The target is a putative iron-sulfur cluster protein from Clostridia.

Target sequence: MVKILFEKDLCLGCKTCELACAAAHSETKSLAGAIKENKISRLRIRTKGGKLKLEQCMLCTNPRCIAACPTGALSKDEESGIIKVNKMACTGCGLCEDACPFGAIELHTFPTMCDRCMHSGKPLCAMSCPTRALKVKIV

Starting binder sequence: MRKRYEGIKERAREAGYEDEVEEVAEIIEEYIEEHPSRPPPGEASPEKLLLRFLFVLIFAAIDSDEERRRAFEKYGPIIAEVIRQ

The predicted pose of the binder on its target:
């Protein structure tokens, strides 16, 4: 299971990780695609009370988003720990978004959250971080 | 043409990413022309967006902490500029 650690005291607030995430999830898997498609990032750096905060799926052991889903559309992948969405069962109700305490889920027709870049196996957000405020840990 | 990107293009040349940055700079300009009342993706100015693009190229290619620290020191003034805006 891939965990991403966030050291807020190292974070510059540059949001390079947000562009990297959008690129990794663009249809063309490119930075150009992130721009042309206006692709959303699956993680966000926010300022709250003068402090930088990371909004990203934490791969919770007991995911509140799954528990909140009335149709069972959300499940946890056994091997990776990422949250999967059964689009045939999802009604778009947004209860999972409201249930996440980390602000990690955004509803865009279907709920969207970090998938640890499973397509590439390399979380580009952490790879591109200038200070390593975002670090990859395999557990 | 795009004087707003001149300093960024110079840094891209030094890092070996001049062609990639020039291509994306044109894509950003096309986006702006097509969406004149909408901000560029990521709530950034065009320059900030292009700088974030260059940072992804530079730092995603670095495996070692020592090389990352050296790159951070080399590009620190530009990183500070991105944060300020």
């Amino acid at each position: 299971m891939v965990k991403i650690l966030f050291e807020k005291d190292l974070c510059l607030g540059c949001k390079t990780c947000e562009l990297a995430c959008a690129a990794a999830h663009s249809e063309t898997k490119s930075l150009a695609g992130a721009i042309k498609e206006n692709k959303i990032s699956r993680l966000r750096i926010r300022t709250k009370g003068g402090k930088l905060k990371l909004e990203q799926c934490m791969l919770c052991t007991n995911p509140r988003c799954i528990a909140a889903c009335p149709t069972g559309a959300l499940s946890k992948d056994e091997e990776s720990g990422i949250i999967k969405v059964n689009k045939m069962a999802c009604t778009g109700c947004g209860l999972c978004e409201d249930a996440c305490p980390f602000g990690a889920i955004e509803l865009h027709t279907f709920p969207t959250m970090c998938d640890r870049c499973m397509h590439s196996g390399k979380p580009l957000c952490a790879m591109s971080c200038p200070t390593r405020a975002l670090k990859v840990k395999i557990v | 043409m795009r004087k707003r990107y001149e300093g960024i293009k110079e840094r891209a040349r030094e890092a070996g990413y001049e062609d990639e940055v020039e291509e994306v700079a044109e894509i950003i300009e096309e986006y702006i022309e097509e969406h004149p009342s909408r901000p560029p993706p990521g709530e950034a100015s065009p320059e900030k967006l292009l700088l974030r693009f260059l940072f992804v190229l530079i730092f995603a290619a670095i495996d070692s902490d020592e090389e990352r620290r050296r790159a951070f020191e080399k590009y620190g003034p530009i990183i500070a500029e991105v944060i300020r805006q």

All structures and binding effects described here are computed predictions, not measurements.

The thing to know about the first candidate, Y31->E + D65->L, is that it is predicted to weaken binding greatly. In the starting design, the parent until a candidate improves on it, binder Y31 in helix 2 grazes target I35 and N38, while binder D65 in helix 4 forms a salt bridge with target R132. The candidate has no reliable bound structure. Losing the charge pair is a plausible cause, but the substitutions cannot be judged separately.

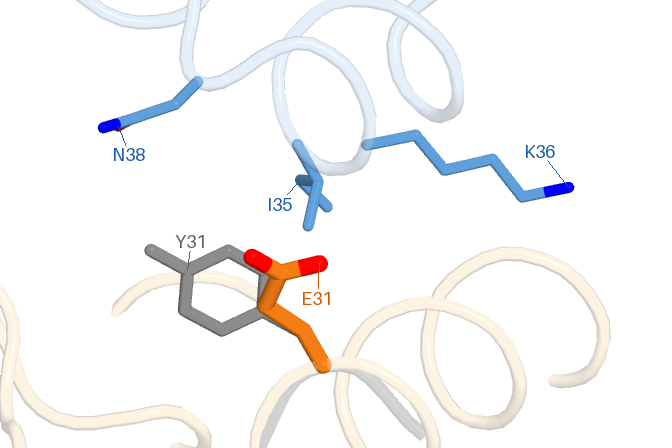
Y31->E overlaid on the parent's pose, with the old side chain gray, the new one orange, and target I35, K36 and N38 blue. In every panel, a dashed line is a polar contact in that particular model; the text counts only contacts that most of the models share.

Here's what R52->Q does to this binder: it sharply lowers predicted affinity. Binder R52, in helix 3, hydrogen-bonds to the backbone of target C14 and lies against K15, T16 and L19. With glutamine, the binder cannot be placed with confidence. Glutamine can also donate hydrogen bonds, so arginine's reach or positive charge probably matters.

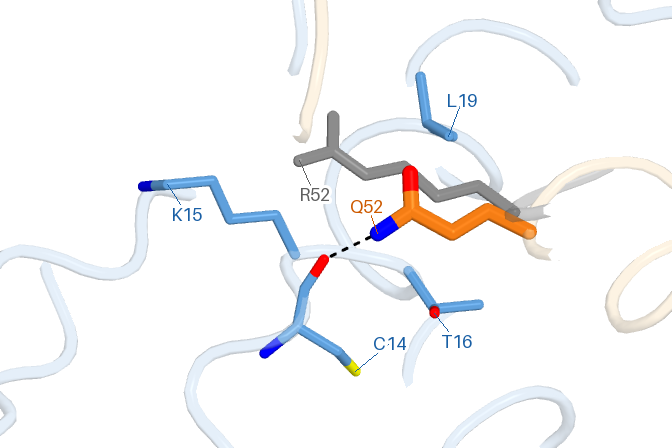
R52->Q beside target C14, K15, T16 and L19.

In silico, F59->Q should lower affinity for the target by a wide margin. The ring of binder F59, in helix 3, covers target S128 and P130, and no convincing complex emerges with glutamine. Aromatic rings stack well against proline, and a polar amide is likely a poor replacement for that flat surface.

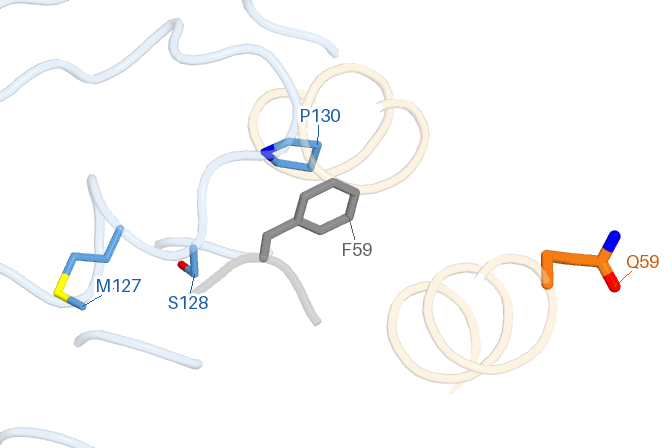
F59->Q overlaid on the parent's pose, near target M127, S128 and P130.

Engineered into the parent, A60->L is expected to loosen binding severely. Binder A60, in helix 3, nestles against target M127 and S128, close enough for a backbone-to-backbone hydrogen bond with M127. The candidate's placement is uncertain. Where two main chains approach this closely, there is probably no room for leucine.

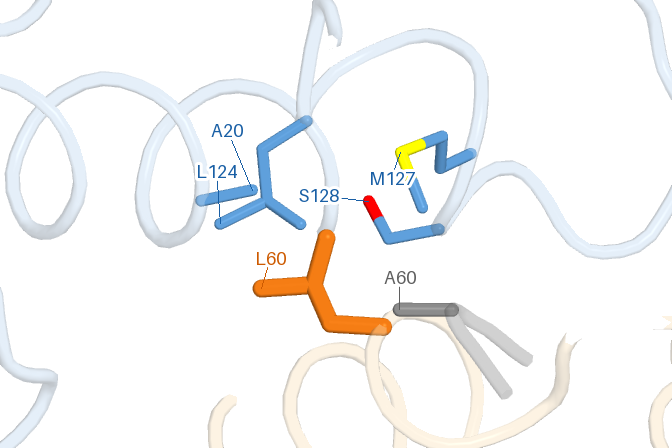
A60->L overlaid on the parent's pose, near target A20, L124, M127 and S128.

Predicted binding to the target, given I28->L, stays about level. Either side chain at this helix 2 position touches target I35. Binder Y31 settles against I35 as well, while binder L49 loses it and binder V56 and L57 lose target L31. The similar hydrophobic residue seems to reshuffle the packing without net benefit, so the parent stays.

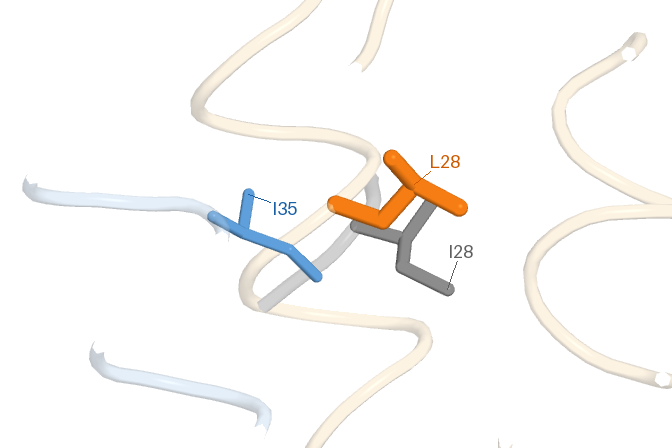
I28->L beside target I35.

Applied to this binder, V56->P + F59->P is predicted to be highly detrimental to binding. In the parent, V56 meets target A20, L31 and S128, and F59 meets target S128 and P130; the candidate has no dependable binding mode. Proline lacks the backbone NH that a helix uses for hydrogen bonding, so the pair may distort helix 3 as well as remove useful side chains.

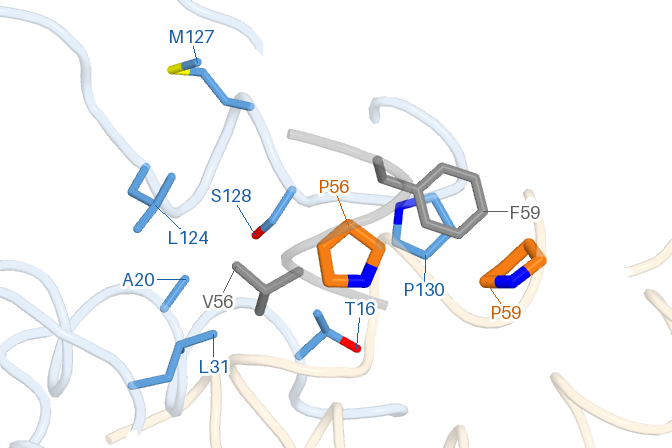
V56->P + F59->P overlaid on the parent's pose, with target residues including A20, L31, S128 and P130.

The thing to know about L49->K is that it greatly weakens the modelled interaction. Binder L49, in helix 3, lies between target L19 and I35, both hydrophobic. Lysine leaves the complex poorly defined, plausibly because its charge would have to shed water against a surface that offers nothing in return.

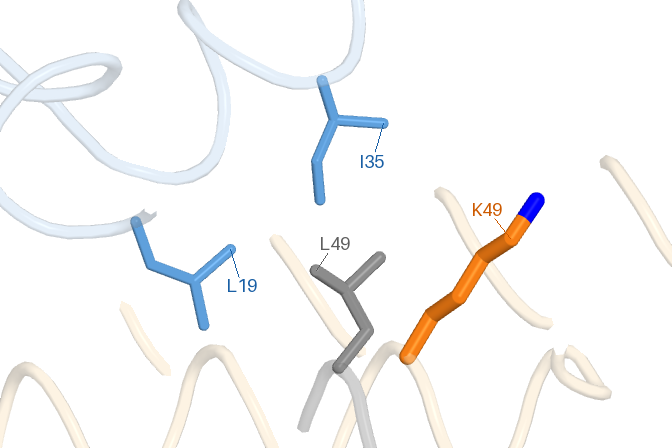
L49->K beside target L19 and I35.

Here's what P41->Q does to this binder: it lowers computed affinity steeply. Binder P41 sits in a loop and rests on target I35 and N38. With glutamine, no trustworthy arrangement is found. Proline restricts backbone motion, so it may hold this loop in shape while supplying a compact nonpolar contact.

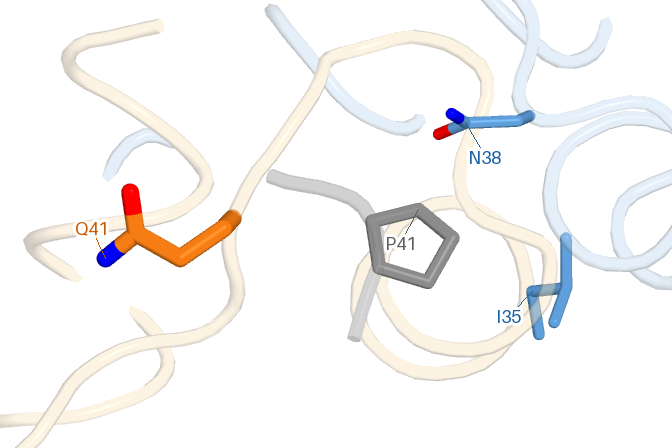
P41->Q overlaid on the parent's pose, near target I35 and N38.

In silico, V56->Q should cost much of the affinity for the target. Binder V56 fits among target A20, L31 and S128, a mostly nonpolar setting, and the candidate cannot be positioned reliably. Glutamine is longer and polar, so it probably crowds the site or buries an amide without adequate hydrogen-bond partners.

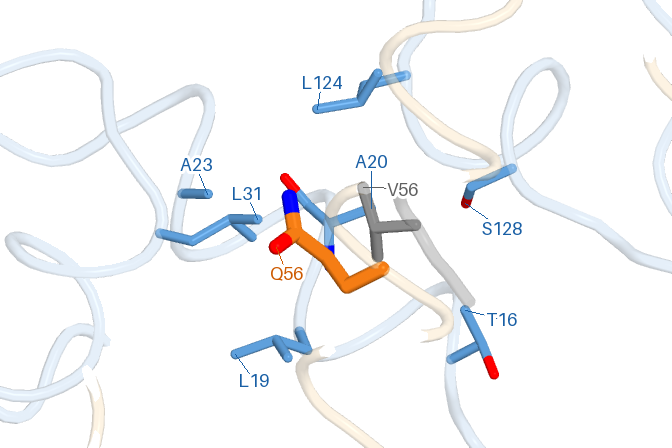
V56->Q overlaid on the parent's pose, with target residues including L19, A20, L31 and S128.

Engineered into the parent, L49->F loosens predicted binding drastically. Phenylalanine keeps leucine's contact with target L19 but loses I35. Other contacts go too: binder P41 with target I35, binder L57 with target L31, and binder A60 with target S128. Hydrophobicity alone appears insufficient here, and the bulky ring may prop the two surfaces apart.

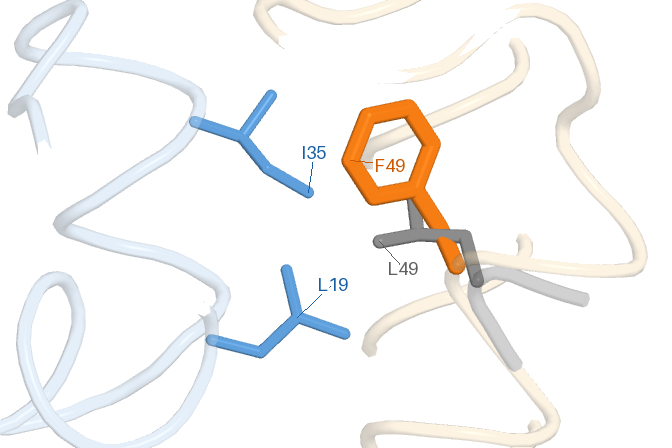
L49->F beside target L19 and I35.

Modelled binding to the target, given R52->N, drops sharply. No credible complex remains to show what replaces arginine's hydrogen bond to target C14 or its packing along K15, T16 and L19. Asparagine fares much as glutamine does, supporting the inference that a shorter, neutral amide cannot do this job.

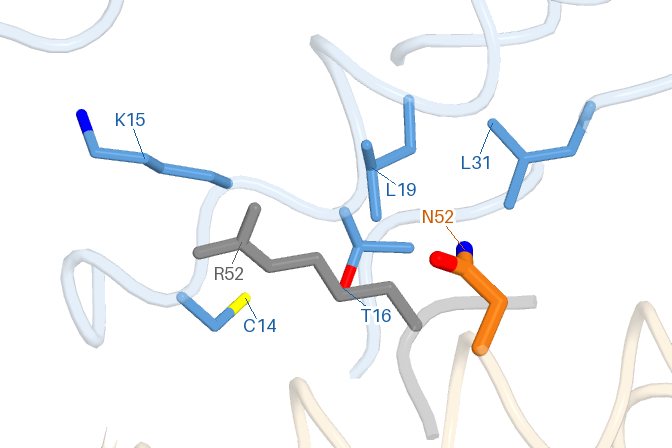
R52->N beside target C14, K15, T16, L19 and L31.

Applied to this binder, F53->A is predicted to be strongly beneficial for binding, and this candidate becomes the parent. Binder position 53, in helix 3, touches target L31 with either side chain, and elsewhere binder V82 loses contact with target C14. These contacts do not explain the gain. One possibility is that the ring is too large for the space, whereas a methyl group reaches the same target leucine without strain.

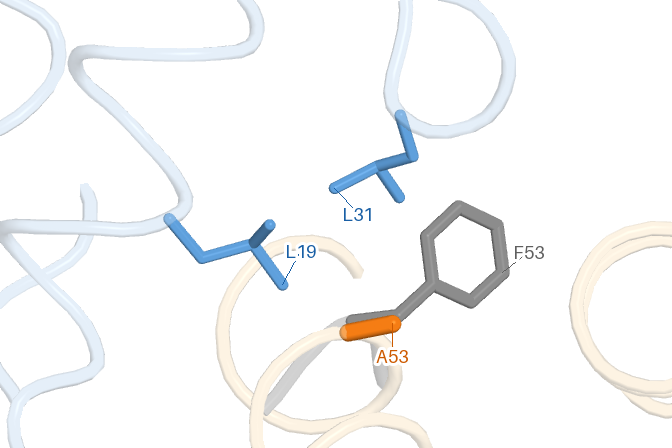
F53->A beside target L19 and L31.

The thing to know about G7->A + D65->E is that it is expected to weaken binding relative to the new parent. Binder position 7, in helix 1, has no persistent target contact either way. E65 keeps the salt bridge to target R132 and adds packing against it. Helix 2 contacts also change: binder E30 gains a salt bridge to target K36 and binder Y31 trades target N38 for K36, while binder I27 and I28 lose target K36 and I35, respectively. An extra salt bridge does not guarantee improvement, and neither substitution can be singled out.

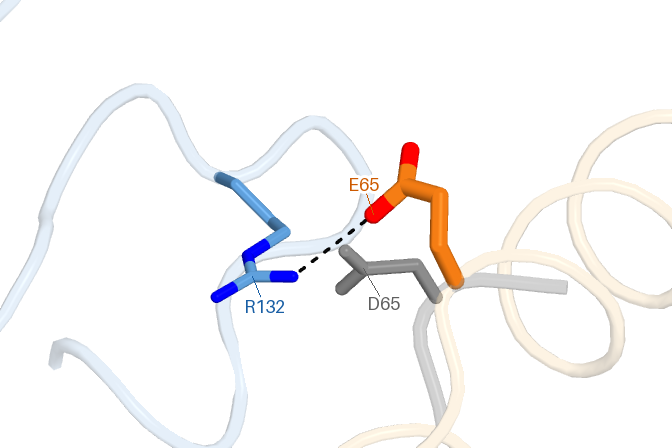
D65->E beside target R132.

Here's what F59->M + D65->E does to this binder: it lowers predicted affinity greatly. Binder M59 still touches target S128 and P130, and binder E65 still pairs with target R132. However, binder V56 and A60 lose target S128, and binder R68 loses its hydrogen bond to the backbone of target C129. Flexible methionine may seat this region less well than a ring does, though the longer acid could also contribute.

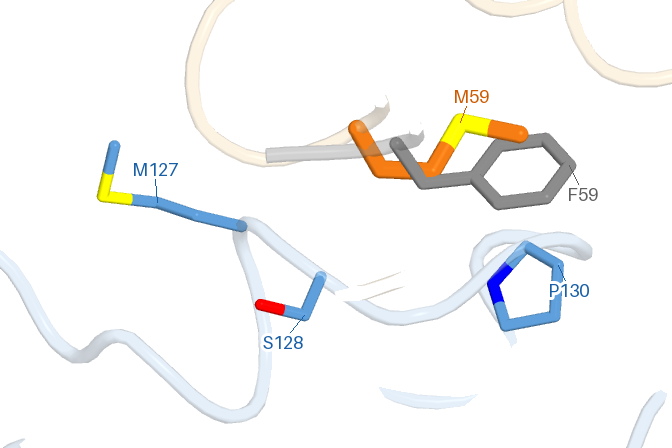
F59->M beside target M127, S128 and P130.

In silico, R68->N should lower affinity for the target severely. Binder R68, in helix 4, hydrogen-bonds to the backbone of target M127 and C129 and leans on P130 and R132. With asparagine, the bound arrangement is unresolved. Arginine's broad tip can engage several carbonyls at once, which a short amide probably cannot match, and this seems to outweigh the nearby positive charge of target R132.

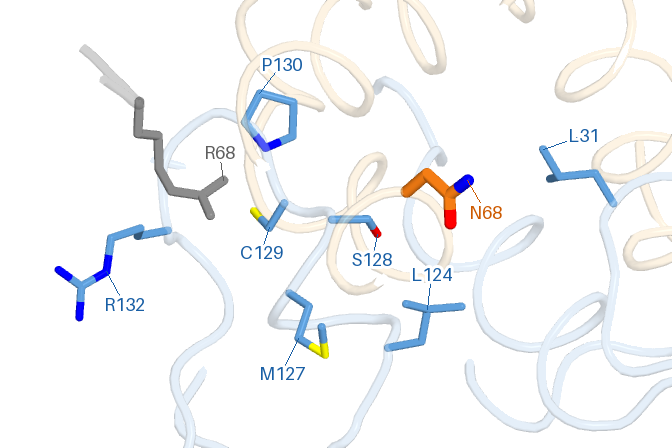
R68->N overlaid on the parent's pose, with target residues including M127, C129, P130 and R132.

Engineered into the parent, P41->I loosens computed binding. Isoleucine retains the contacts with target I35 and N38, and its backbone adds a hydrogen bond to N38. Binder E30 gains a salt bridge to target K36, but binder I27, I28 and Y31 lose target K36, I35 and N38, respectively. Since both polar and hydrophobic replacements fare worse, proline's effect on loop shape is the likelier asset.

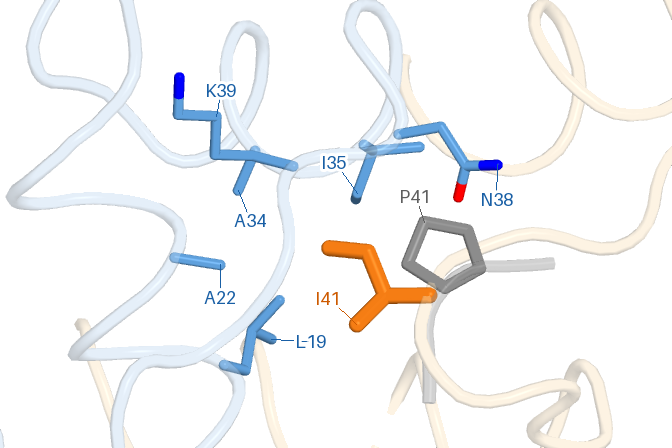
P41->I with target residues including A34, I35, N38 and K39.

Expected binding to the target, given I28->N + L49->I, stays roughly level, and the parent is kept. Binder N28 still meets target I35. Binder I49 only brushes target L19 and I35, and binder P41 loses I35. Unless the substitutions offset each other, position 28 seems permissive, and position 49 seems to tolerate lighter aliphatic contact better than a charge or a large ring.

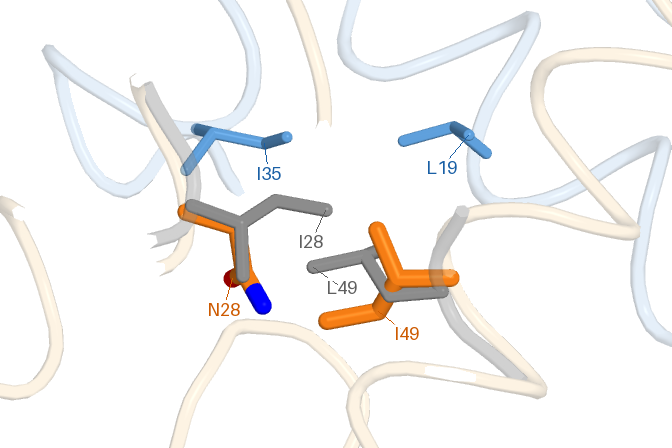
I28->N + L49->I beside target L19 and I35.

Applied to this binder, F55->L + F72->L is predicted to be beneficial for binding, and both substitutions are carried forward. In helix 3, binder F55 rests on target T16, whereas L55 only skims T16 and S128. In helix 4, binder L72 keeps target P130 and T131 but gives up L12. Binder V56 gains target T16 and L19 while losing S128, binder R52 loses target L19, and the backbone of binder D63 gains a hydrogen bond to target R132. Smaller side chains may let the helices settle more comfortably, but the credit belongs to the pair.

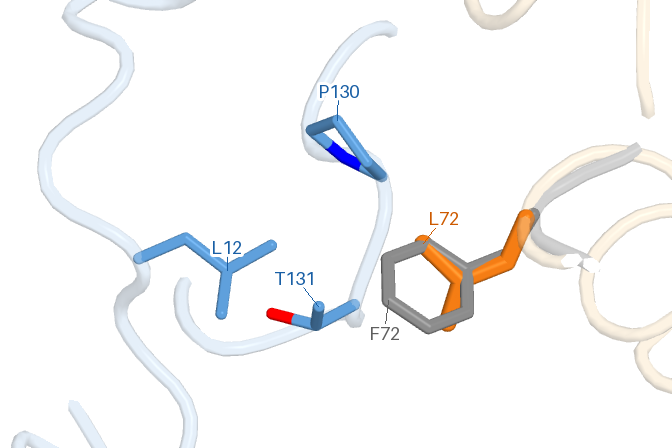
F72->L beside target L12, P130 and T131.

The thing to know about D63->T is that it leaves predicted binding essentially unchanged, so it is not adopted. Binder D63, in a loop, hydrogen-bonds through its backbone to target R132, while T63 makes no lasting target contact. That bond therefore seems to contribute little.

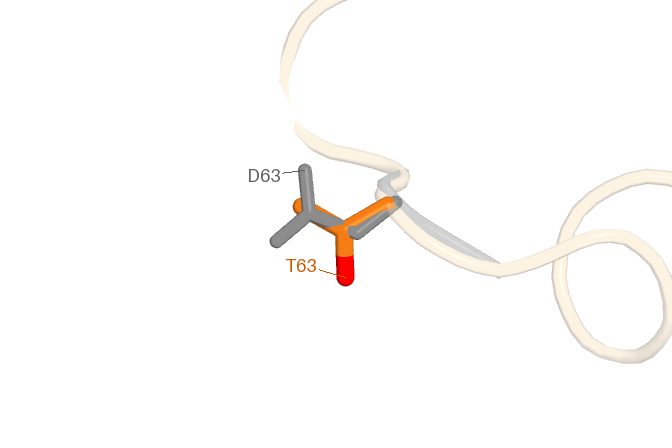
D63->T, with no target residue close enough to be drawn.

The best design overall carries F53->A + F55->L + F72->L. It has a confidently modelled interface and is predicted to bind far better than the start.

Its sequence: MRKRYEGIKERAREAGYEDEVEEVAEIIEEYIEEHPSRPPPGEASPEKLLLRALLVLIFAAIDSDEERRRALEKYGPIIAEVIRQ

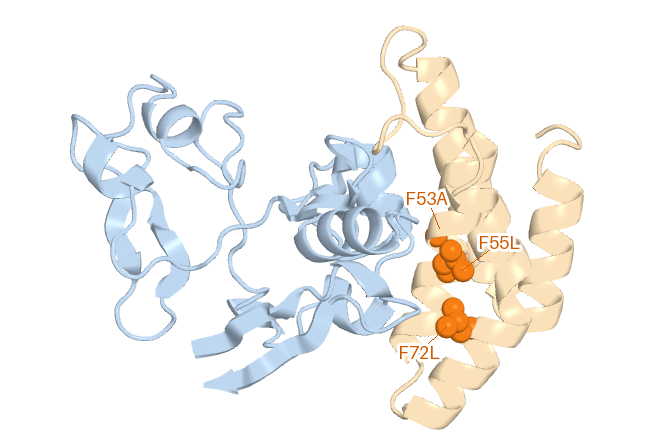
The whole final complex, with the target pale blue, the binder pale orange, and side chains that differ from the start as orange spheres.

Against this target, the predictions favor a closely fitted hydrophobic face flanked by arginines that reach the target's backbone. Binder R52 serves target C14, and binder R68 serves target M127 and C129. Between them, helix 3 does best with a compact nonpolar V56 near target L19, A20 and L31, an aromatic F59 over target P130, and alanines at 53 and 60, where space appears tight.

Around that core, the predictions favor a medium aliphatic residue at binder position 49 and proline at 41, both facing target I35, along with leucines at binder positions 55 and 72, tested only together. Binder D65 is worth keeping opposite target R132, although its replacements are never tested alone. Binder positions 28 and 63 look more forgiving.

The changes to avoid, on these predictions, are shortening either arginine, putting charged or polar groups at binder positions 41, 49, 56 or 59, placing prolines within helix 3, and having too much bulk at 49, 53 or 60. This target appears to reward side chains that fit over side chains that merely offer more surface.